The target is tRNA-specific adenosine deaminase from Actinomycetes, and the binder is a 63-residue minibinder.

Target sequence: MPNATPPAWLTERLTQTVALATAEVHAGGIPFAGLVVDDTGTVLGSGVNRVRAHRDPTAHAEIVALREAAREHGPDALAGTTLLASGEPCPLCYVTALWSGVSRIVFATDRHAAASAGFDYASSYDLFAVPVEQWRLSPLHLPVEGAQEPFRTWLTR

Starting binder sequence: MNEEKRKQFIEFFKETAEPSGNERYDRRIIKGYVAFIESFTDEQLEIFVKQFQEAFDEWLDEQ

Predicted starting complex, target first:
């Protein structure tokens, strides 16, 4: 079960992330920001959306924050970090965080609330709903005699 | 077909994803993106491409 009381720095940093998103709107951007923080709450990287500004369709706020953290601290420093996002990450951002070594994602506004404000990416999550049996690298369950023996041995150890 | 679209979309990602400034990180991430997209069913590919459609169409027009 997750801890019922998050550390105070987590709320503080998420509030900071939301404030960065608000500031970005005032600067003419869209309302998304990301922070990468270590286990003490120290900020390793920050980002706002740069998709149009950099002509980079992957430059979501979360990914910009991860890139800054990797650049400034090296990729090994990303292990065990928390990714904070003002808006719920899309699947691309989720898998990017995973490959970066991020161990926790915390967000302030879910994808349905974002859709209500005109940022509709909720259906992108259908990507993950495709059953594993349909994946191109699909597993084969091949019944063999004795397949359950290891588990039976475990249970009677 | 969808295999041609998949290949073009992979090249689009490889060409447009901005480097972080750390080469070892960038190689790991782009390799992940390629493997991710290559694993997609046709249905997954359509869902994912739709999220980038405007930029992808612009990129295709420039090729």
């Amino acid at each position: 079960m997750p801890n019922a009381t998050p550390p105070a720095w987590l709320t503080e940093r998420l509030t900071q992330t939301v404030a960065l998103a608000t500031a970005e709107v005032h600067a003419g951007g869209i309302p998304f920001a990301g922070l990468v923080v270590d286990d003490t709450g120290t900020v390793l990287g920050s980002g706002v959306n740069r998709v149009r500004a950099h002509r980079d369709p992957t430059a979501h706020a979360e990914i910009v924050a991860l890139r800054e953290a990797a650049r400034e601290h090296g990729p090994d420093a990303l292990a065990g970090t928390t990714l904070l996002a003002s808006g719920e990450p899309c699947p691309l951002c989720y898998v990017t965080a995973l490959w970066s070594g991020v161990s926790r994602i915390v967000f302030a506004t879910d994808r349905h609330a974002a859709a209500s404000a005109g940022f509709d990416y909720a259906s992108s999550y259908d990507l993950f709903a495709v059953p594993v049996e349909q994946w191109r690298l699909s597993p084969l369950h091949l019944p063999v005699e004795g397949a359950q023996e290891p588990f039976r041995t475990w249970l009677t150890r | 077909m969808n295999e041609e679209k998949r290949k073009q979309f992979i090249e689009f990602f490889k060409e447009t994803a901005e480097p972080s400034g750390n080469e070892r990180y960038d190689r790991r991430i782009i390799k992940g993106y390629v493997a991710f997209i290559e694993s997609f069913t046709d249905e997954q590919l359509e869902i994912f491409v739709k999220q980038f459609q405007e930029a992808f169409d612009e990129w295709l027009d420039e090729q």

Every structure and outcome here is computed, not measured: each version was judged on a predicted model of the complex and the score of its interface.

The first round paired Ala17→Pro with Tyr33→Phe, and the predicted effect was strongly negative, so the reference remained the starting design. Ala17, in the loop after the binder's first helix, had only slight contact with the target. Tyr33, in the second helix, packed on the target's Leu92, Thr96 and Trp99 and hydrogen-bonded to Thr96. Phe keeps the ring but cannot make that hydrogen bond, which may have contributed. The variant was not placed confidently, so its own contacts cannot be read.

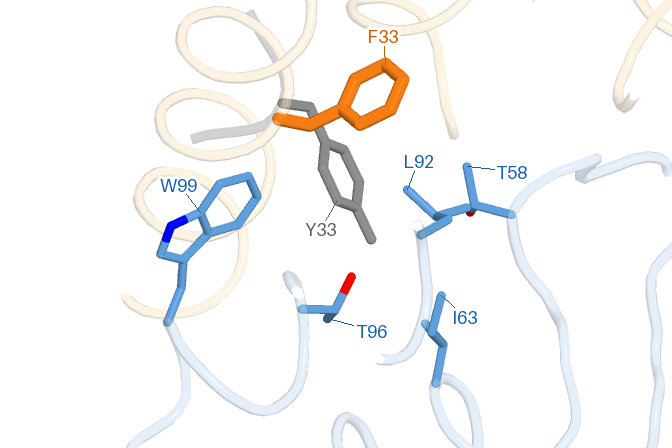
Binder Tyr33 (gray) and its replacement Phe (orange) near the target's Leu92, Thr96 and Trp99 (blue), with the variant laid onto the earlier design's pose. Throughout, dashed lines are the polar contacts of just the one model drawn; the text follows the consensus of the predictions, so the two can differ.

The second round joined Arg6→Leu and Asn22→Phe; by the score the pair was far inferior, and neither was kept. Arg6, in the first helix, lay against the target's Arg136, with two positive charges close together. Asn22, in the loop before the second helix, packed on the target's Pro75. Removing the like charge at position 6 might have been expected to help, so the larger, greasier Phe22 is a possible culprit, but the mutations were never separated.

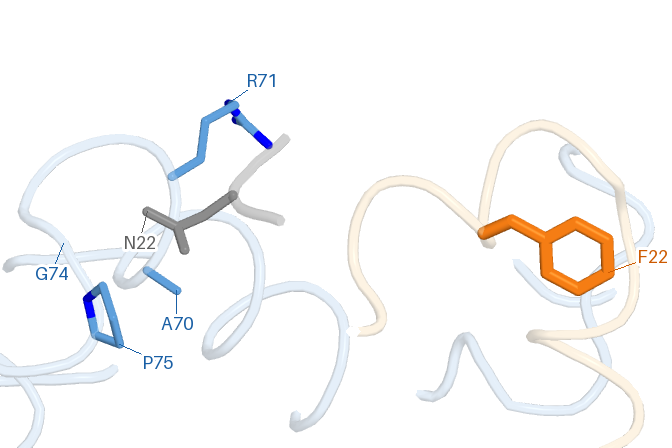
Binder Asn22 and its replacement Phe near the target's Ala70, Arg71 and Pro75, with the variant laid onto the earlier design's pose.

Next came Ser20→Tyr alone, and predicted affinity decreased sharply; the reference was unchanged. Ser20 sits in the same loop, where it packed on the target's Arg67 while its backbone hydrogen-bonded to Arg71. Tyr is much larger, and the likeliest explanation is that its bulk did not fit so close to the target.

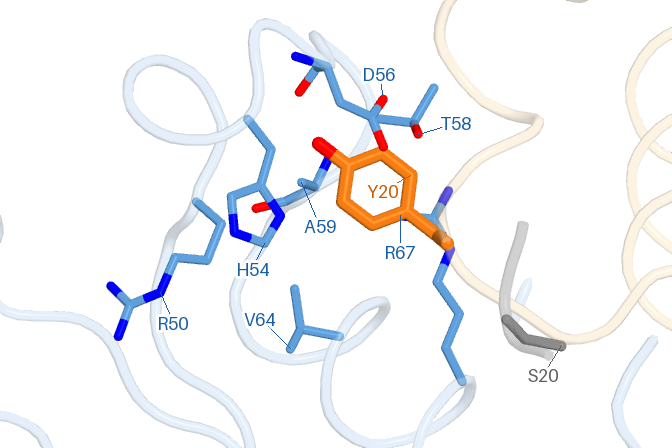
Binder Ser20 and its replacement Tyr near the target's His54, Asp56 and Arg67, with the variant laid onto the earlier design's pose.

Tyr33→Val was then tried with Glu38→Arg, and the combination was inferior by the score, so it was dropped. Val is small and has neither a ring to lay against the target's Leu92 and Trp99 nor a hydroxyl for Thr96. Glu38, also in the second helix, had only slight contact with the target's Arg136, and Arg put a positive charge in place of a negative one near it. Either change could have hurt.

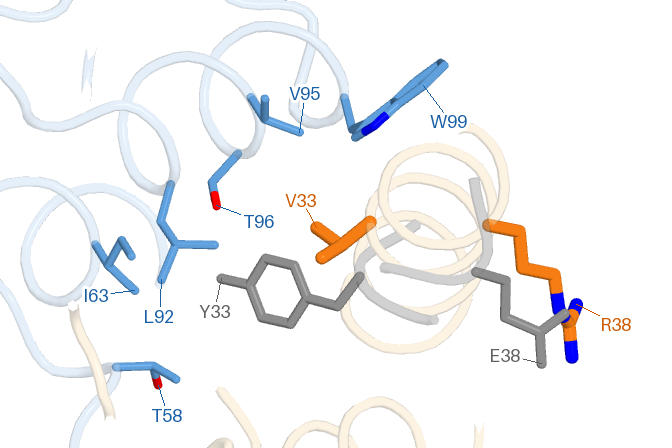
The Tyr33→Val and Glu38→Arg variant, shown around the target's Leu92, Thr96 and Trp99.

In the fifth round, Ala17→Leu and Gly21→Asp went in together. The predicted effect was strongly negative, and the reference stood. Both loop residues had made only slight contact, Ala17 with the target's Asp56, Thr58 and Arg67, and Gly21 with Arg71. An acidic residue near Arg71 looks reasonable on charge alone, so the contacts do not explain the result.

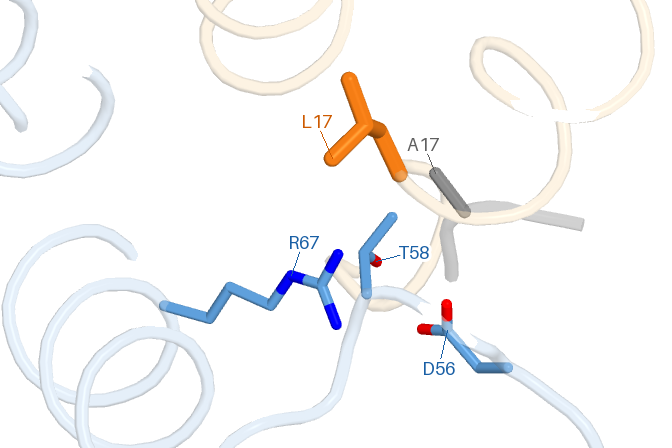
Binder Ala17 and its replacement Leu near the target's Asp56, Thr58 and Arg67, with the variant laid onto the earlier design's pose.

Tyr33→Asn accompanied Ile47→Tyr in the following round, and predicted affinity again fell a long way; neither mutation was carried forward. Asn is polar and lacks the ring that had packed on the target's Leu92, Thr96 and Trp99. Ile47, in the third helix, had packed on the target's Ser124, Asp126 and Leu127, where Tyr is considerably larger. The loss of the ring at 33 is a plausible cause, though not an isolated one.

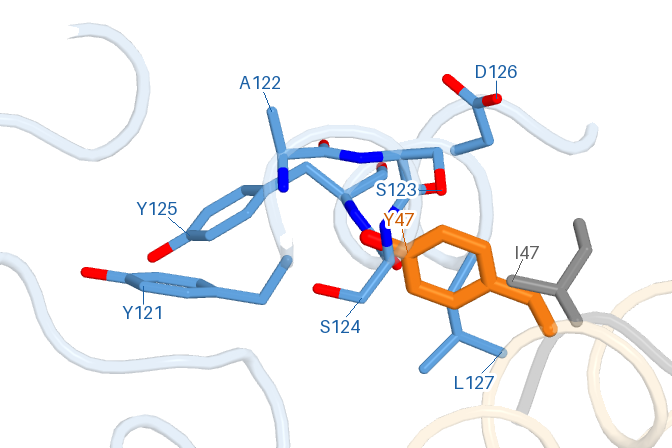
Binder Ile47 and its replacement Tyr near the target's Ser124, Asp126 and Leu127, with the variant laid onto the earlier design's pose.

Arg24→Lys and Phe48→Leu formed the next pair, which proved far inferior by the score and was discarded. Arg24, in the second helix, packed on the target's Pro75 and formed a salt bridge with Asp76. Lys keeps the positive charge, so the suspicion falls more on position 48, in the third helix, where Phe had packed on the target's Leu92 and Leu127 and Leu offers less surface and no ring.

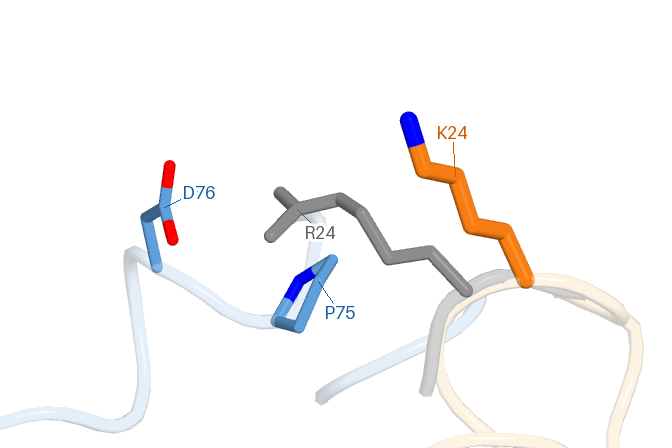
Binder Arg24 and its replacement Lys near the target's Pro75 and Asp76, with the variant laid onto the earlier design's pose.

Ser20→Ala and Tyr25→His were combined next, with a strongly negative predicted effect, and the reference did not move. Tyr25, in the second helix, packed on the target's Arg67, Ala70, Pro75, Leu78 and Ser100 and hydrogen-bonded to Ser100. His is smaller and more polar, so it probably filled this largely nonpolar site less well. Ser20→Ala is a modest change, but its share is unknown.

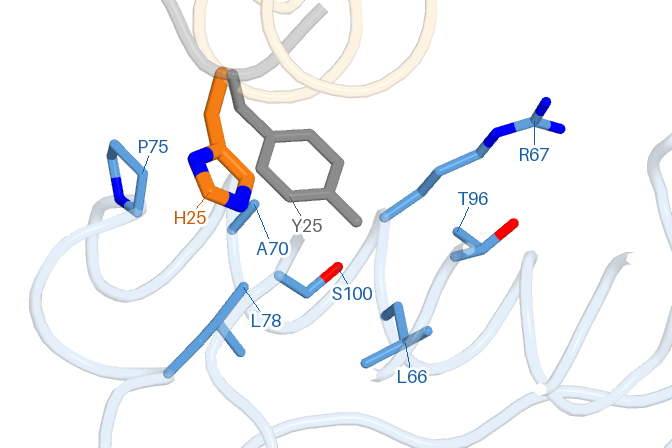
Binder Tyr25 and its replacement His near the target's Arg67, Ala70, Pro75 and Ser100, with the variant laid onto the earlier design's pose.

The ninth round put Asn22→Ser together with Tyr25→Trp. This version was superior by the score, and both mutations entered the reference. Trp25 still packed on the target's Arg67, Ala70 and Pro75 and kept the hydrogen bond to Ser100, while adding Leu66 and Thr96 and giving up Leu78. Ser22 packed on Ala70 instead of Pro75. The larger aromatic surface at 25 may account for the gain, but the two mutations were not tested apart.

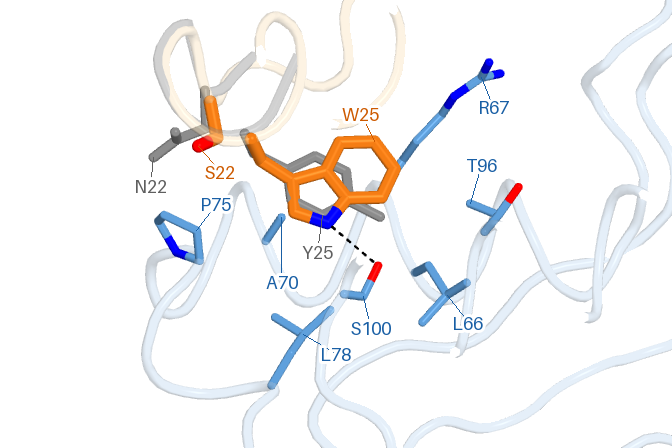
The Tyr25→Trp and Asn22→Ser variant, shown around the target's Leu66, Ala70, Pro75, Thr96 and Ser100.

On this new reference, Phe13→Met and Arg28→Leu were introduced, and predicted affinity decreased sharply; both were rejected. Phe13, in the first helix, packed on the target's Thr58 and Leu92. Met is nonpolar too but has no ring, which may have weakened that packing. Arg28, in the second helix, had only slight contact with Pro75, Trp99 and Ser100, so what its loss cost is unclear.

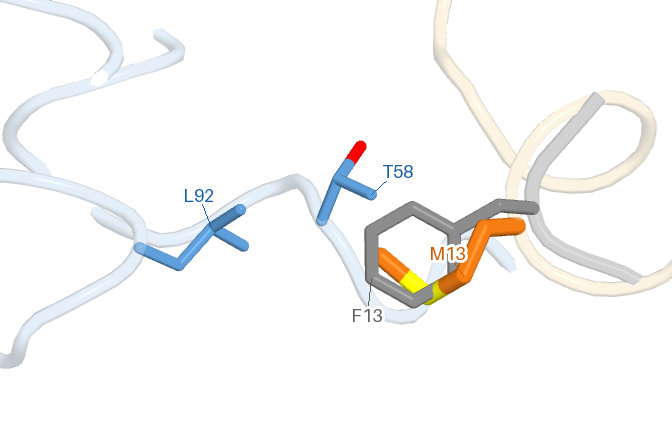
Binder Phe13 and its replacement Met near the target's Thr58 and Leu92, with the variant laid onto the earlier design's pose.

Arg24→Glu with Gln44→Leu came next and was far inferior by the score, leaving the reference as it was. Here the model was clear enough to compare contacts. Glu24 still packed on the target's Pro75, but its negative charge now sat near Asp76, replacing a salt bridge with repulsion. In the third helix, Leu44 kept its packing on Leu127 but lost the side chain's hydrogen bond to that residue's backbone, along with contacts to Val130 and Trp135. Ile47 also lost Ser124 and Asp126. The charge reversal is probably part of the problem.

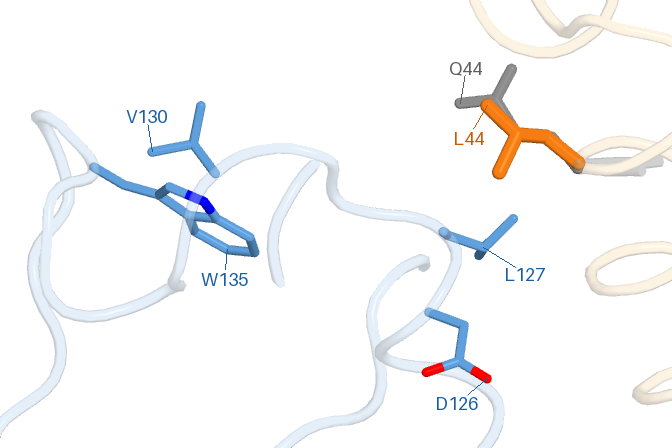
Binder Gln44 and its replacement Leu near the target's Leu127, Val130 and Trp135.

Ala17→Asn and Thr41→Leu followed, and the predicted effect was strongly negative, so neither was adopted. Ala17 still had only slight contact with the target's Asp56, Thr58 and Arg67, and Thr41, in the loop before the third helix, packed on Gln134. Nothing in these modest contacts explains so large a drop.

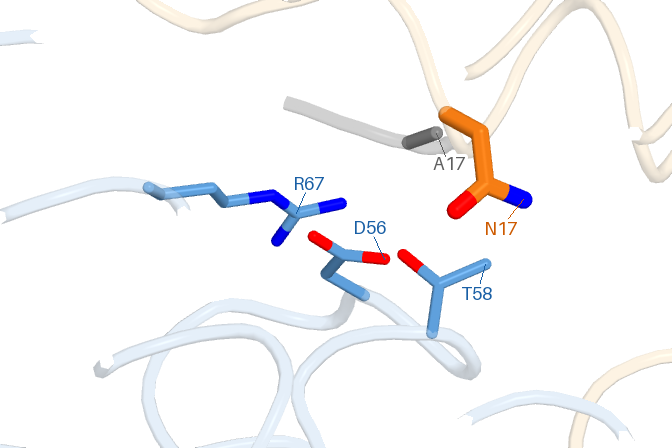
Binder Ala17 and its replacement Asn near the target's Asp56, Thr58 and Arg67, with the variant laid onto the earlier design's pose.

The pair Arg28→Tyr and Ile47→Met also brought a steep fall in predicted affinity, and the reference held. Met at 47 is nonpolar like Ile but longer and more flexible, and may have suited the surface formed by the target's Ser124, Asp126 and Leu127 less well. Tyr28 exchanged a charged side chain for an aromatic one, and its effect cannot be separated.

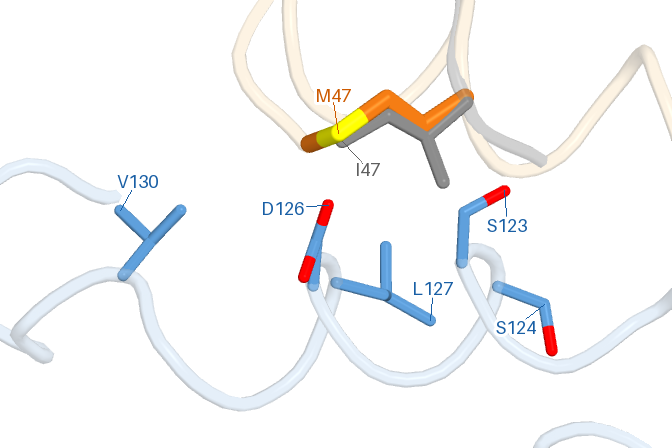
Binder Ile47 and its replacement Met near the target's Ser124, Asp126 and Leu127, with the variant laid onto the earlier design's pose.

Arg28→Tyr returned in the next round, this time beside Ser20→Leu; the result was far inferior by the score, and both were set aside. Leu20 would place a larger, nonpolar side chain against the target's charged Arg67, a likely mismatch. With Tyr28 present as well, the blame stays shared.

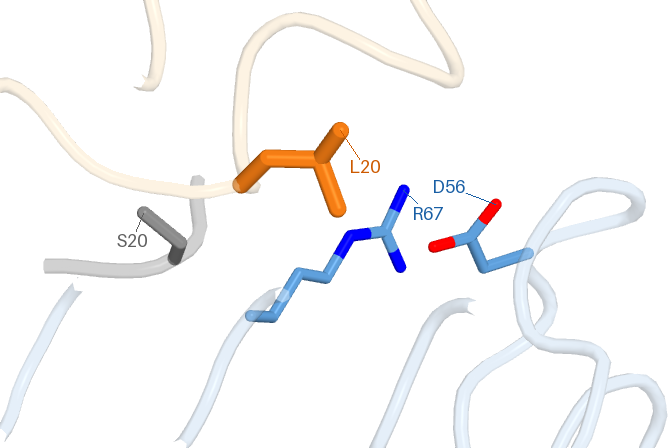
Binder Ser20 and its replacement Leu near the target's Asp56 and Arg67, with the variant laid onto the earlier design's pose.

Phe36→Trp was tested alone, and the predicted effect was strongly positive, making it part of the reference. Position 36 is in the second helix. Phe had packed on the target's Val95, Trp99, Leu127 and Trp135; Trp kept the first three, gave up Trp135 and added Pro91 and Leu92. The gain came even though Ile47 lost its contact with Ser124 and Glu62 lost its salt bridge with Arg55. More aromatic surface against a nonpolar patch is the likely reason.

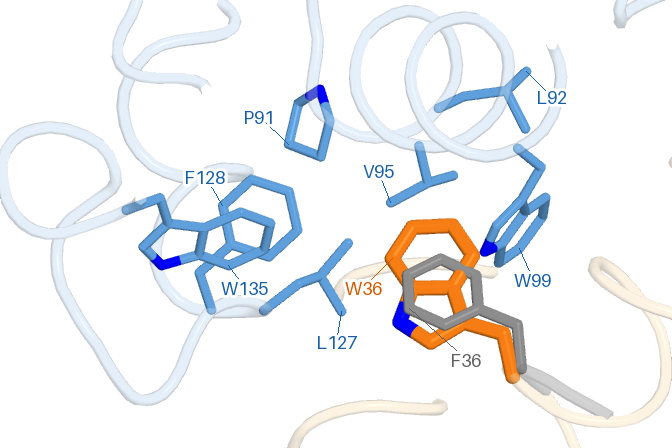
Binder Phe36 and its replacement Trp near the target's Pro91, Leu92, Val95, Trp99 and Leu127.

The same position was then changed by Trp36→Lys, again alone, and predicted affinity dropped sharply; Trp36 stayed. Lys would set a flexible positive charge among the target's Pro91, Leu92, Val95, Trp99 and Leu127, none of which can pair with it through a charged side chain.

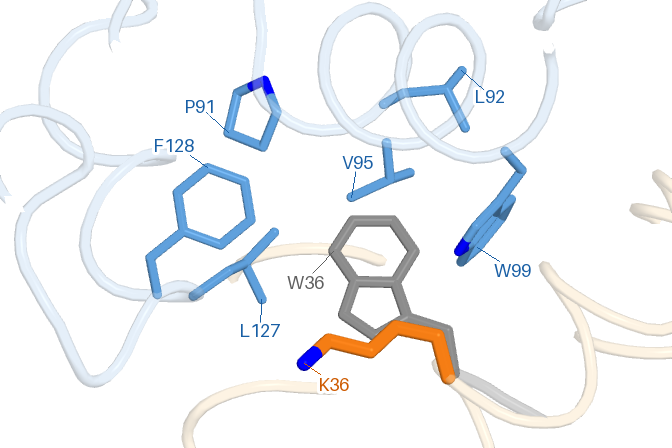
Binder Trp36 and its replacement Lys near the target's Pro91, Leu92, Val95, Trp99 and Leu127, with the variant laid onto the earlier design's pose.

Ala17→Pro came back, now with Gln51→Asp, and the double mutant was superior by the score, so both joined the reference. Pro17 kept the same slight contacts as Ala. In the third helix, Asp51 hydrogen-bonded to the target's Ser124, where Gln had only packed on it. Glu62 regained its salt bridge with Arg55, while Glu18 lost its packing on Asp56 and its backbone hydrogen bond to Arg67. The new hydrogen bond may have helped, but the credit cannot be divided.

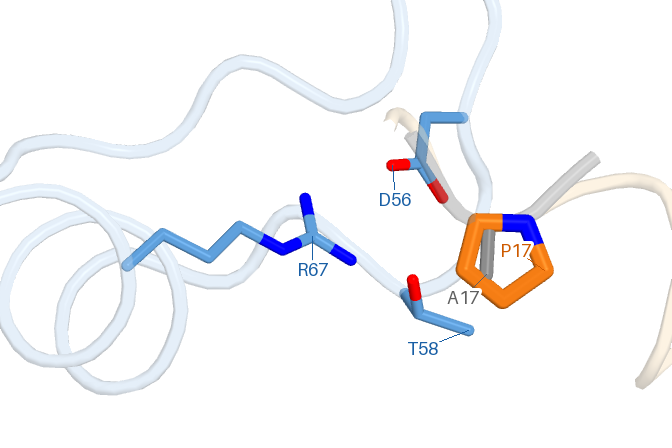
Binder Ala17 and its replacement Pro near the target's Asp56, Thr58 and Arg67.

Finally, Phe48→Gln was made alone and was far inferior by the score, so Phe48 remained. In this reference Phe48 packed on the target's Leu127. Gln is polar and has no ring, a poor exchange against a leucine.

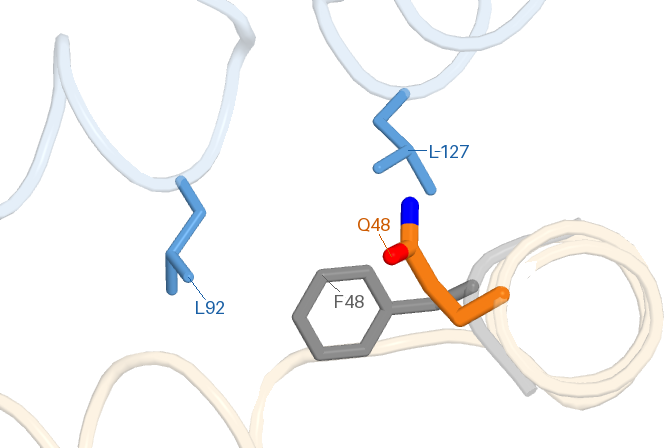
Binder Phe48 and its replacement Gln near the target's Leu92 and Leu127, with the variant laid onto the earlier design's pose.

The best design overall is therefore the version from the round before that, carrying Ala17→Pro, Asn22→Ser, Tyr25→Trp, Phe36→Trp and Gln51→Asp. Its predicted affinity is far above that of the starting design.

Final binder sequence: MNEEKRKQFIEFFKETPEPSGSERWDRRIIKGYVAWIESFTDEQLEIFVKDFQEAFDEWLDEQ

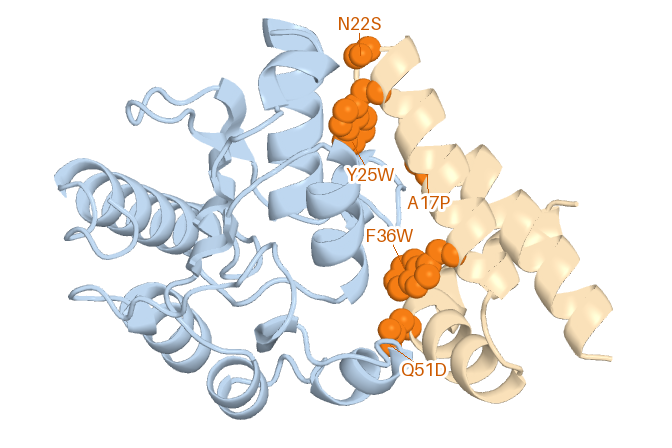
The whole final complex, with the target in pale blue, the binder in pale orange and the side chains that differ from the start as orange spheres.

What the predictions favor against this target is a broad nonpolar, largely aromatic face on the binder, edged with a few well-placed polar contacts. The clearest evidence is at position 36, where Trp beat Phe and Lys failed, each tested alone, against the target's Pro91, Leu92, Val95, Trp99 and Leu127. Position 48 calls for Phe over Gln, and probably over Leu. Trp at 25 is favored over Tyr, though it arrived with Ser22. At 33, Tyr is the safest choice, since versions with Phe, Val or Asn all scored worse, always with a second mutation present. Phe13 and Ile47 are also best kept, with the same doubt.

Around the edge, position 24 seems to want a positive charge facing Asp76, and Glu there is best avoided. Asp51 may be useful beside Ser124, and Gln44 for its hydrogen bond to the backbone of Leu127. Position 20 should stay small: Tyr alone was strongly unfavorable, and Leu fared no better in company. Pro is accepted at 17 in the final setting, though it failed earlier alongside Phe33. Slight contact is no license to change a residue freely, because every pair that altered Arg28 scored far worse, for reasons the contacts do not reveal.